Side-chain swaps in a nanobody against a crAss001_48 related protein

The target is a crAss001_48 related protein from Enterobacteriaceae: MPPHQVRVIEELWQLRDRLENLNTFINGNGVIFASLEEGEKMLLRLQATHMADYADVLESRIAAFSLSTVSAGIKQ

The starting nanobody, numbered sequentially along its chain: QLQLQESGPGLVKPSETLSLTCTVSGGSISSLIGNWGWIRQPPGKGLEWIGDIYNGVSPSYNPSLENRVTISVDTSKNQFSLKLSSVTAADTAVYYCARGIRLRKGIVAIFVRGQGTLVTVSS

Predicted complex (target, then binder):
């Protein structure tokens, strides 16, 4: 697989990990997030939105690679 | 260069447990992010994702198999394993271990795959 395709895949993995941590911080009922000013809370939520949109773009790019794929049969 | 190698018995009796191990070399399961999993291909059929485990802690299984399948990781041996209980002839397939990435709509893209091992379920 070309090195630039490997970097896109690795970037998506890392982005998902960071997004999961951010979402846990925002939604996890923690005292640190609750104590932030409302402007900062709004910016963190916006950051999560942009990270999710970026992840969607990276997924679309990966879907265009000529990789072997399988259906996982997951419930939605 | 990351390499995955399947090992385990090639013949399993009906009703017994199919047990396979994937040995990972050229990288570490504990440090490499990914979906580490198992796929199979029954004779004359397409590939079927059995399940995977994300970062050693988040297993996800094919709903058609989930009550019979367990995937586990042994980071000290750099291995992950498949156990499929109560096998029948329908479980005869070539089994592959793989590192992949889950995409939307339940698709898993395969980044690295082993050579595969045939497991026959027969009396």
């Amino acid at each position: 697989m070309p090195p630039h395709q490997v970097r896109v895949i690795e970037e998506l993995w890392q982005l998902r990990d960071r997004l999961e941590n951010l979402n846990t911080f925002i939604n996890g009922n923690g005292v640190i997030f609750a104590s932030l000013e409302e402007g900062e809370k709004m910016l963190l939520r916006l950051q999560a939105t942009h990270m999710a949109d970026y992840a969607d773009v990276l997924e679309s790019r990966i879907a265009a690679f000529s990789l072997s794929t399988v259906s996982a049969g997951i419930k939605q | 260069q990351l390499q995955l190698q399947e090992s385990g018995p090639g013949l399993v009796k009906p009703s017994e447990t199919l047990s396979l191990t994937c040995t990972v070399s050229g990288g570490s399961i504990s440090s490499l992010i990914g979906n580490w999993g198992w796929i199979r291909q029954p004779p004359g059929k397409g590939l079927e994702w059995i399940g995977d485990i994300y970062n050693g802690v988040s297993p996800s299984y094919n709903p058609s198999l989930e009550n019979r399948v367990t995937i586990s990781v042994d980071t000290s041996k750099n291995q992950f394993s498949l156990k499929l209980s109560s096998v029948t002839a329908a479980d005869t397939a070539v089994y592959y271990c793989a590192r992949g990435i889950r995409l939307r709509k339940g698709i898993v893209a395969i980044f690295v795959r082993g050579q595969g091992t045939l497991v026959t379920v027969s009396s």

All structures and effects on binding here are predictions rather than measurements, and they may be mistaken.

1. We begin with two swaps in the binder, I33→A in CDR1 and R104→Y in CDR3. The design ranks about the same, so we keep the starting sequence. Alanine still touches target W13. Tyrosine gives up arginine's salt bridge to target E59 and hydrogen bond to target S60, but rests against E59 and keeps the backbone hydrogen bond to it.

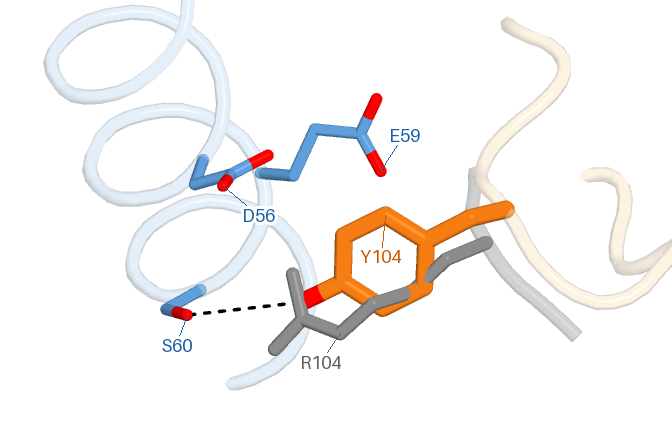
R104→Y beside target D56, E59 and S60, with the old side chain gray, the new one orange and target residues blue. In every panel, a dashed line is a polar contact in that particular model; only those that persist from model to model count as bonds in the text.

2. Next come K105→G and A109→K, both in CDR3. Computed binding goes up, making this the best design so far. Position 105 has no lasting contact either way. Where A109 touched only target L67, lysine also lies along I62, A63 and T69, hydrogen bonding to T69 and the A63 backbone. Its long stem and polar tip probably explain the gain, though neither swap is tested alone.

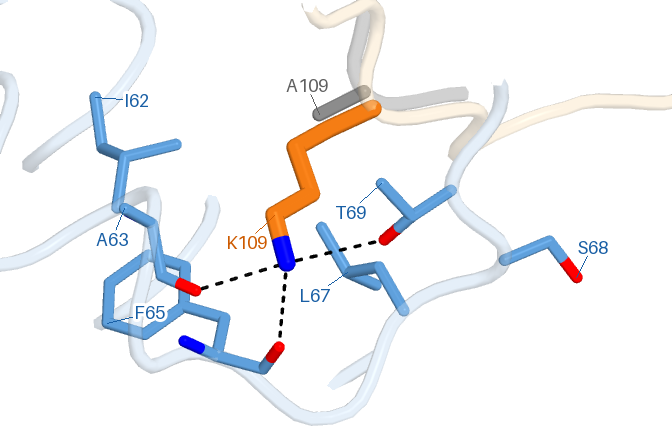
A109→K with target I62, A63, F65, L67, S68 and T69.

3. This step makes a single CDR3 swap, F111→L. It ranks far better, and we carry it forward. Both side chains sit against target M1, I9 and W13, so their partners alone don't explain the difference. Perhaps the smaller, more flexible leucine fits this hydrophobic patch more comfortably than a ring. Next door, binder I110 gains contact with target V70.

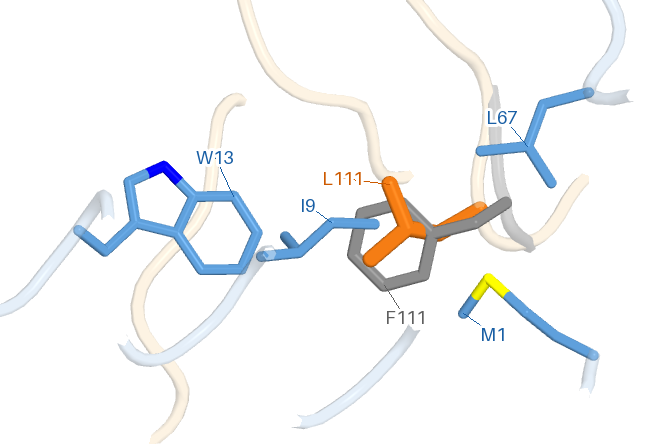
F111→L with target M1, I9, W13 and L67.

4. Now K109→F and I110→Y put two aromatic rings into CDR3. The result ranks far lower, and both swaps are dropped. The complex cannot be placed reliably, so there are no new contacts to read. Phenylalanine cannot make lysine's side-chain hydrogen bonds, and tyrosine may be too bulky where I110 meets target S68 and V70, but both explanations are inferences.

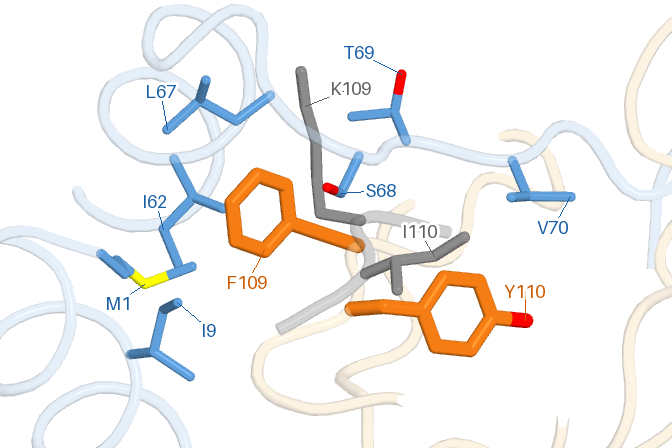
K109→F and I110→Y with target residues including I62, L67, S68, T69 and V70.

5. With I33→G in CDR1 and V108→I in CDR3, computed binding holds about level, and neither is kept. Glycine loses contact with target W13. I108 preserves the backbone pairing with target V70 and adds packing there, while binder I110 loses its own contact with V70. These gains and losses may be small, or may cancel.

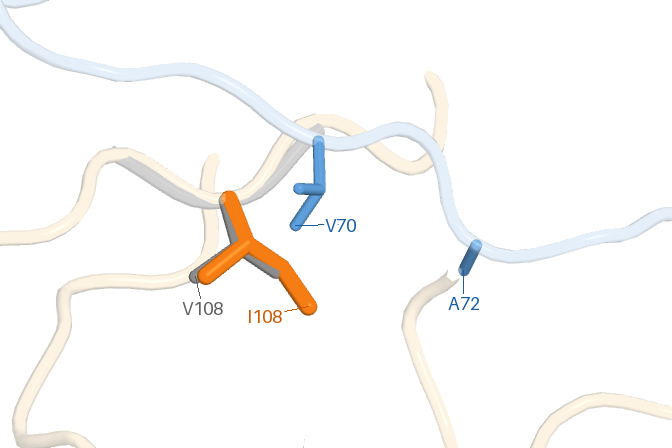
V108→I next to target V70 and A72.

6. Here we take I110→F alone, in CDR3. Computed binding goes down sharply, so isoleucine stays. Phenylalanine retains the backbone pairing with target S68 and the packing against S68 and V70, while binder R104 loses a hydrogen bond to the target D56 backbone. That hardly explains so large a drop. A ring may simply be the wrong shape beside this target strand.

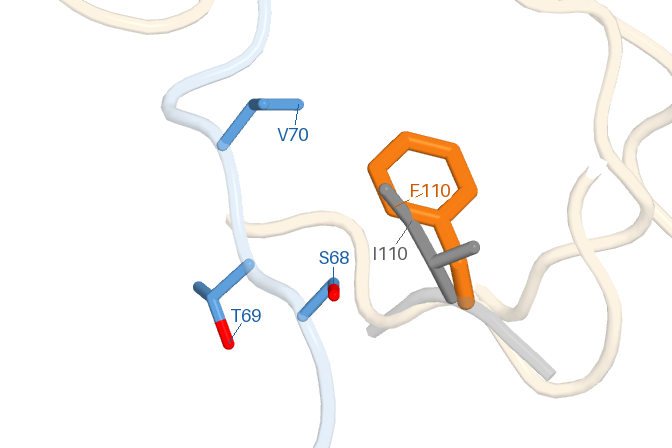
I110→F alongside target S68, T69 and V70.

7. The pair I33→L in CDR1 and R99→I in CDR3 ranks worse and is set aside. Leucine reaches beyond target W13 to Q14 and D17. I99 still leans on W13, but arginine's salt bridge to target E10 is gone. Losing that charge pair is the likelier cause, although this step cannot separate the two swaps.

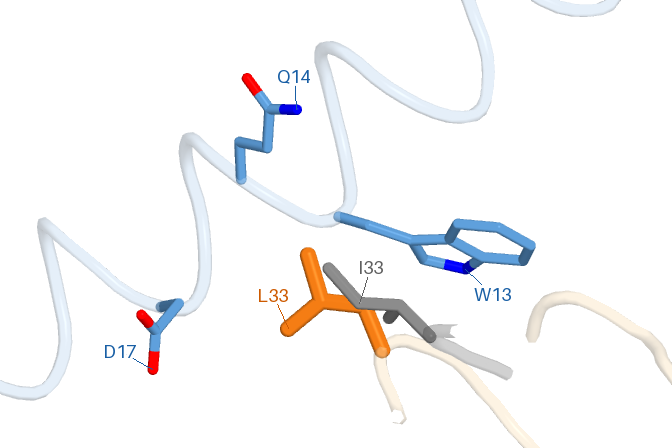
I33→L near target W13, Q14 and D17.

8. R104→N, by itself in CDR3, leaves the ranking about where it was, and we stay with arginine. Asparagine forfeits the salt bridge to target E59 and the hydrogen bonds to target D56 and S60. It keeps the packing and backbone hydrogen bond at E59, which suggests that arginine's extra polar contacts add little overall.

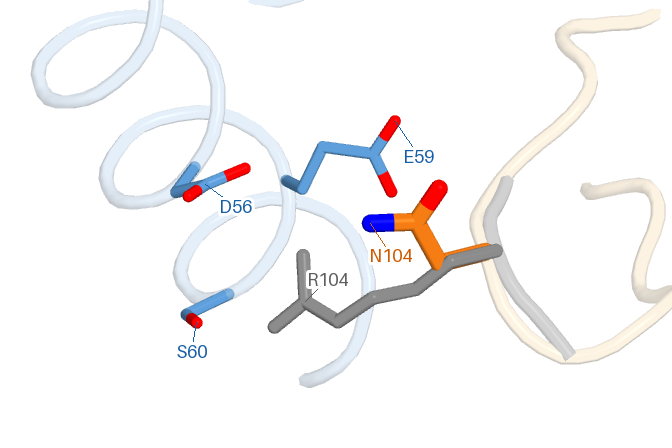
R104→N with target D56, E59 and S60.

9. We next combine I33→Y in CDR1 with L103→T in CDR3. Computed binding is essentially unchanged, as is the best design so far. Tyrosine covers target W13 and Q14 and hydrogen bonds to D17. Leucine sat against target E59, I62 and A63, whereas threonine only grazes that area. A gain in one loop could be masking a loss in the other.

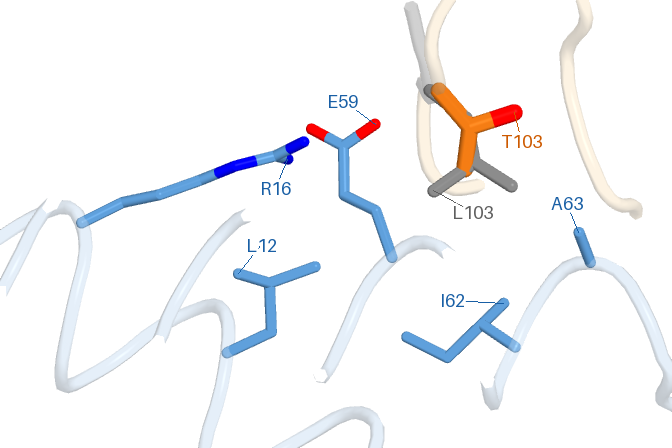
L103→T with target L12, R16, E59, I62 and A63.

10. Two CDR3 swaps follow, G100→L and R104→K. This version ranks higher and becomes the best design so far. L100, like glycine, only brushes target W13. Lysine moves the salt bridge from target E59 to D56 while keeping the packing and backbone hydrogen bond at E59. Binder I33 also picks up target E10, and binder V108 picks up target V70. Either the new charge pair or a less flexible loop could be responsible.

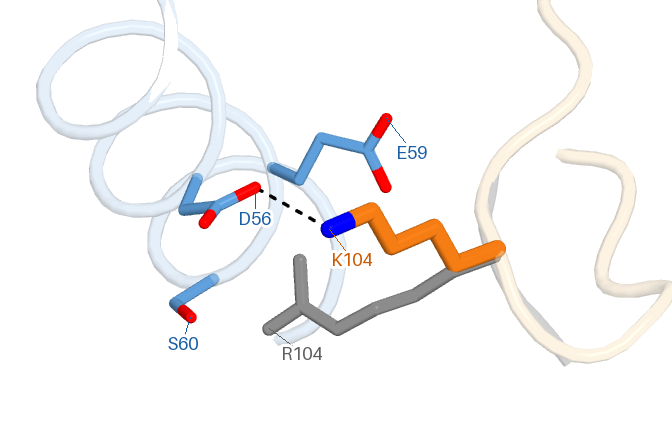
R104→K beside target D56, E59 and S60.

11. Still in CDR3, we make I101→V and K109→L. The design ranks far worse, and we discard it. Valine loses touch with target L12. Leucine meets target I62 and S66 in place of A63, L67 and T69, and it cannot supply lysine's hydrogen bonds to T69 and the backbones of A63 and F65. That end of the target helix plausibly favors a positively charged tip.

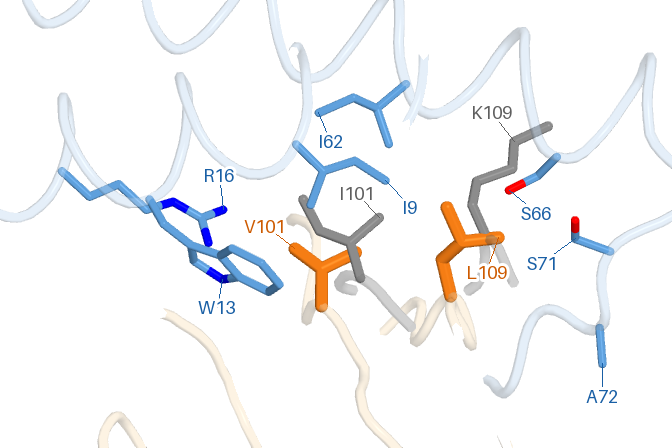
K109→L and I101→V with target residues including I9, W13, I62 and S66.

12. When I33→V in CDR1 accompanies L103→E in CDR3, computed binding goes down steeply, and neither swap is retained. Valine loses target Q14. Glutamate makes only glancing contact where leucine lay on target E59, I62 and A63, and binder K109 loses its hydrogen bonds to target A63 and T69. Since neutral threonine was tolerated in step 9, a negative charge near E59 is the main suspect.

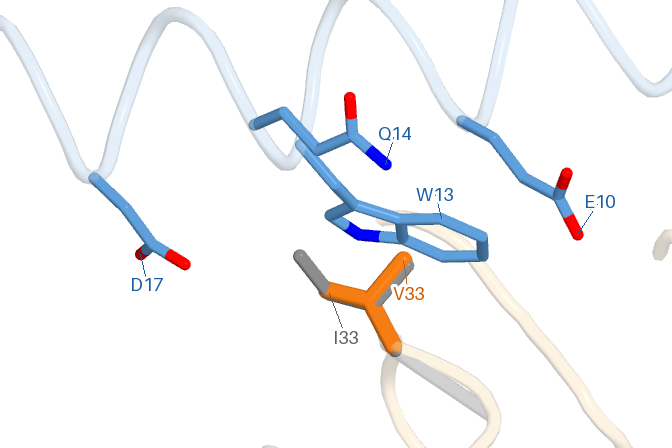
I33→V near target E10, W13, Q14 and D17.

13. The lone CDR3 swap L111→Y ranks far lower, so leucine remains. Tyrosine keeps target M1, I9 and W13, adds V6 and hydrogen bonds to E10. Meanwhile binder Y54 loses its packing on target W13 and its hydrogen bond to D17. Together with step 3, this suggests that a ring fits poorly here and can unsettle other contacts even as it makes more of its own.

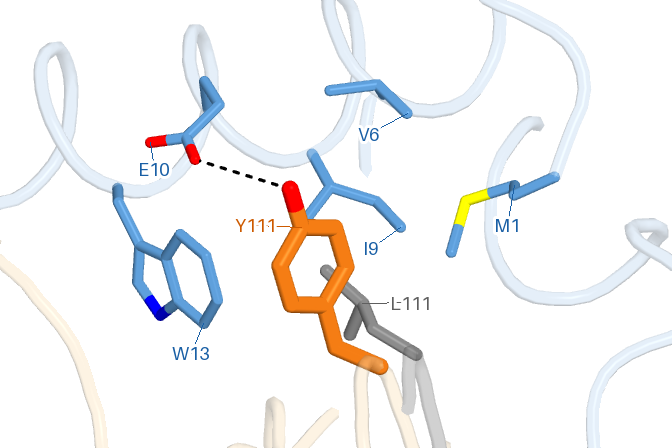
L111→Y with target M1, V6, I9, E10 and W13.

14. Now I101→V returns on its own. It ranks about the same, and we keep isoleucine. The shorter CDR3 side chain again lets go of target L12 while holding I9 and W13. The L12 contact therefore looks dispensable, which points to K109→L as the main cost in step 11.

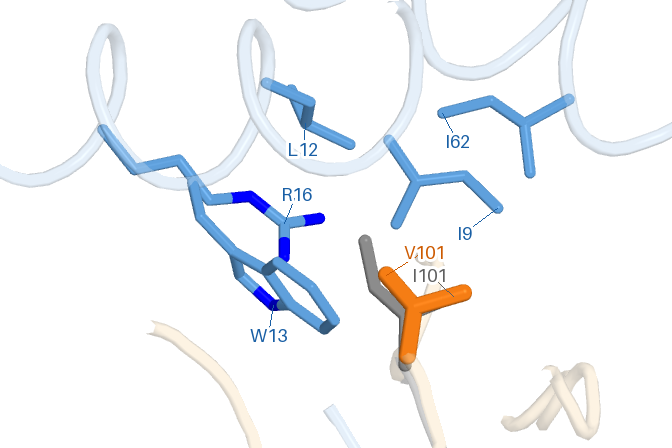
I101→V with target I9, L12, W13, R16 and I62.

15. In CDR1, I33→R and G34→S together leave computed binding roughly steady and are not carried forward. Arginine trades contact with target E10 for a salt bridge to D17, and serine settles against target W13. The new charge pair may do little more than repay the cost of shedding water.

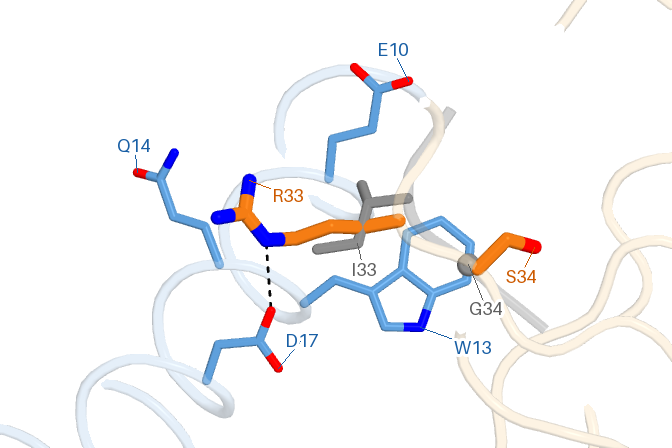
I33→R and G34→S beside target E10, W13, Q14 and D17.

16. This step pairs I33→K in CDR1 with S58→K in CDR2. The ranking hardly moves, and the best design so far stands. K33 forms a salt bridge with target D17, as arginine did, while position 58 makes no consistent contact before or after. Again, added positive charge brings no evident benefit here.

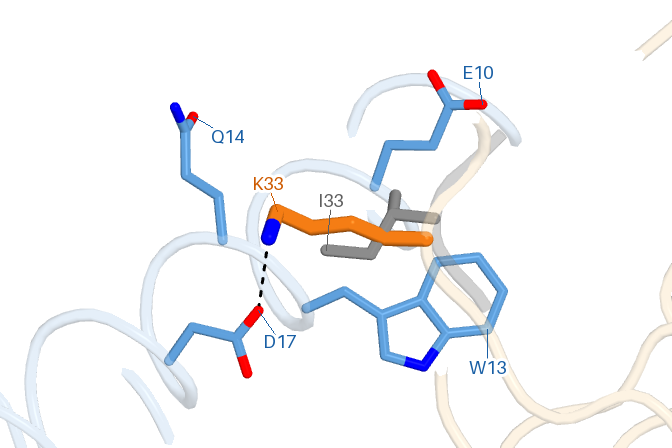
I33→K beside target E10, W13, Q14 and D17.

17. With R102→P and K104→R in CDR3, the design ranks worse and is not adopted. Proline preserves the backbone hydrogen bond to target R16. Arginine shifts the salt bridge from target D56 back to E59, and binder Y54 loses its packing on target W13 and its hydrogen bond to D17. This fits a preference for lysine at 104, but proline's rigidity could equally be the cause.

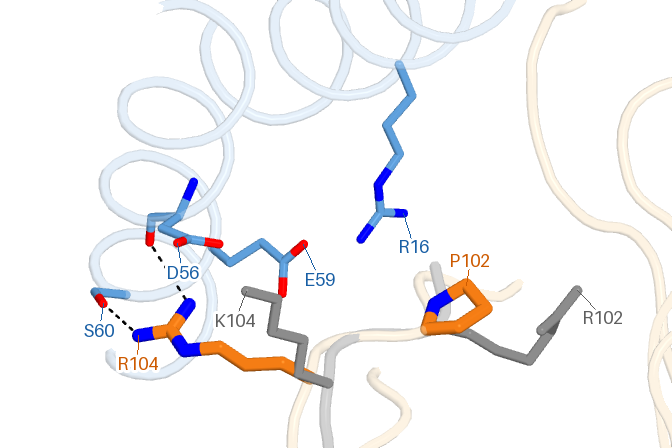
K104→R and R102→P with target R16, D56, E59 and S60.

The best design overall comes from step 10. It carries G100→L, R104→K, K105→G, A109→K and F111→L, ranks far better than the start, and has a confidently predicted interface.

Its sequence is: QLQLQESGPGLVKPSETLSLTCTVSGGSISSLIGNWGWIRQPPGKGLEWIGDIYNGVSPSYNPSLENRVTISVDTSKNQFSLKLSSVTAADTAVYYCARLIRLKGGIVKILVRGQGTLVTVSS

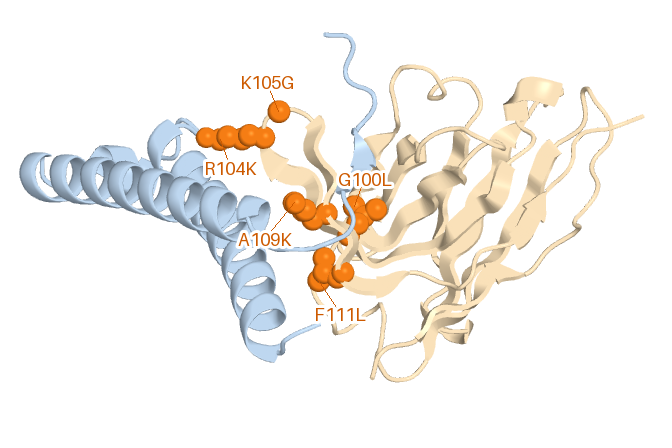
The whole final complex, with the target pale blue, the binder pale orange and side chains that differ from the start as orange spheres.

So what does this target want? The predictions favor a CDR3 that pairs its backbone at 106, 108 and 110 with target A72, V70 and S68, supported by framework I39, L47 and W49. They favor leucine at 111 against target M1, I9 and W13, isoleucine at 110, and lysine at 109 to reach the target backbone at A63 and F65. Either isoleucine or valine serves at 101. Paired swaps suggest, less firmly, arginine at 99 for target E10, an uncharged residue at 103, and lysine at 104 together with leucine at 100. Binder position 33 appears permissive. The things to avoid are aromatic rings at 110 or 111 and, probably, a purely hydrophobic side chain at 109 or a negative charge at 103.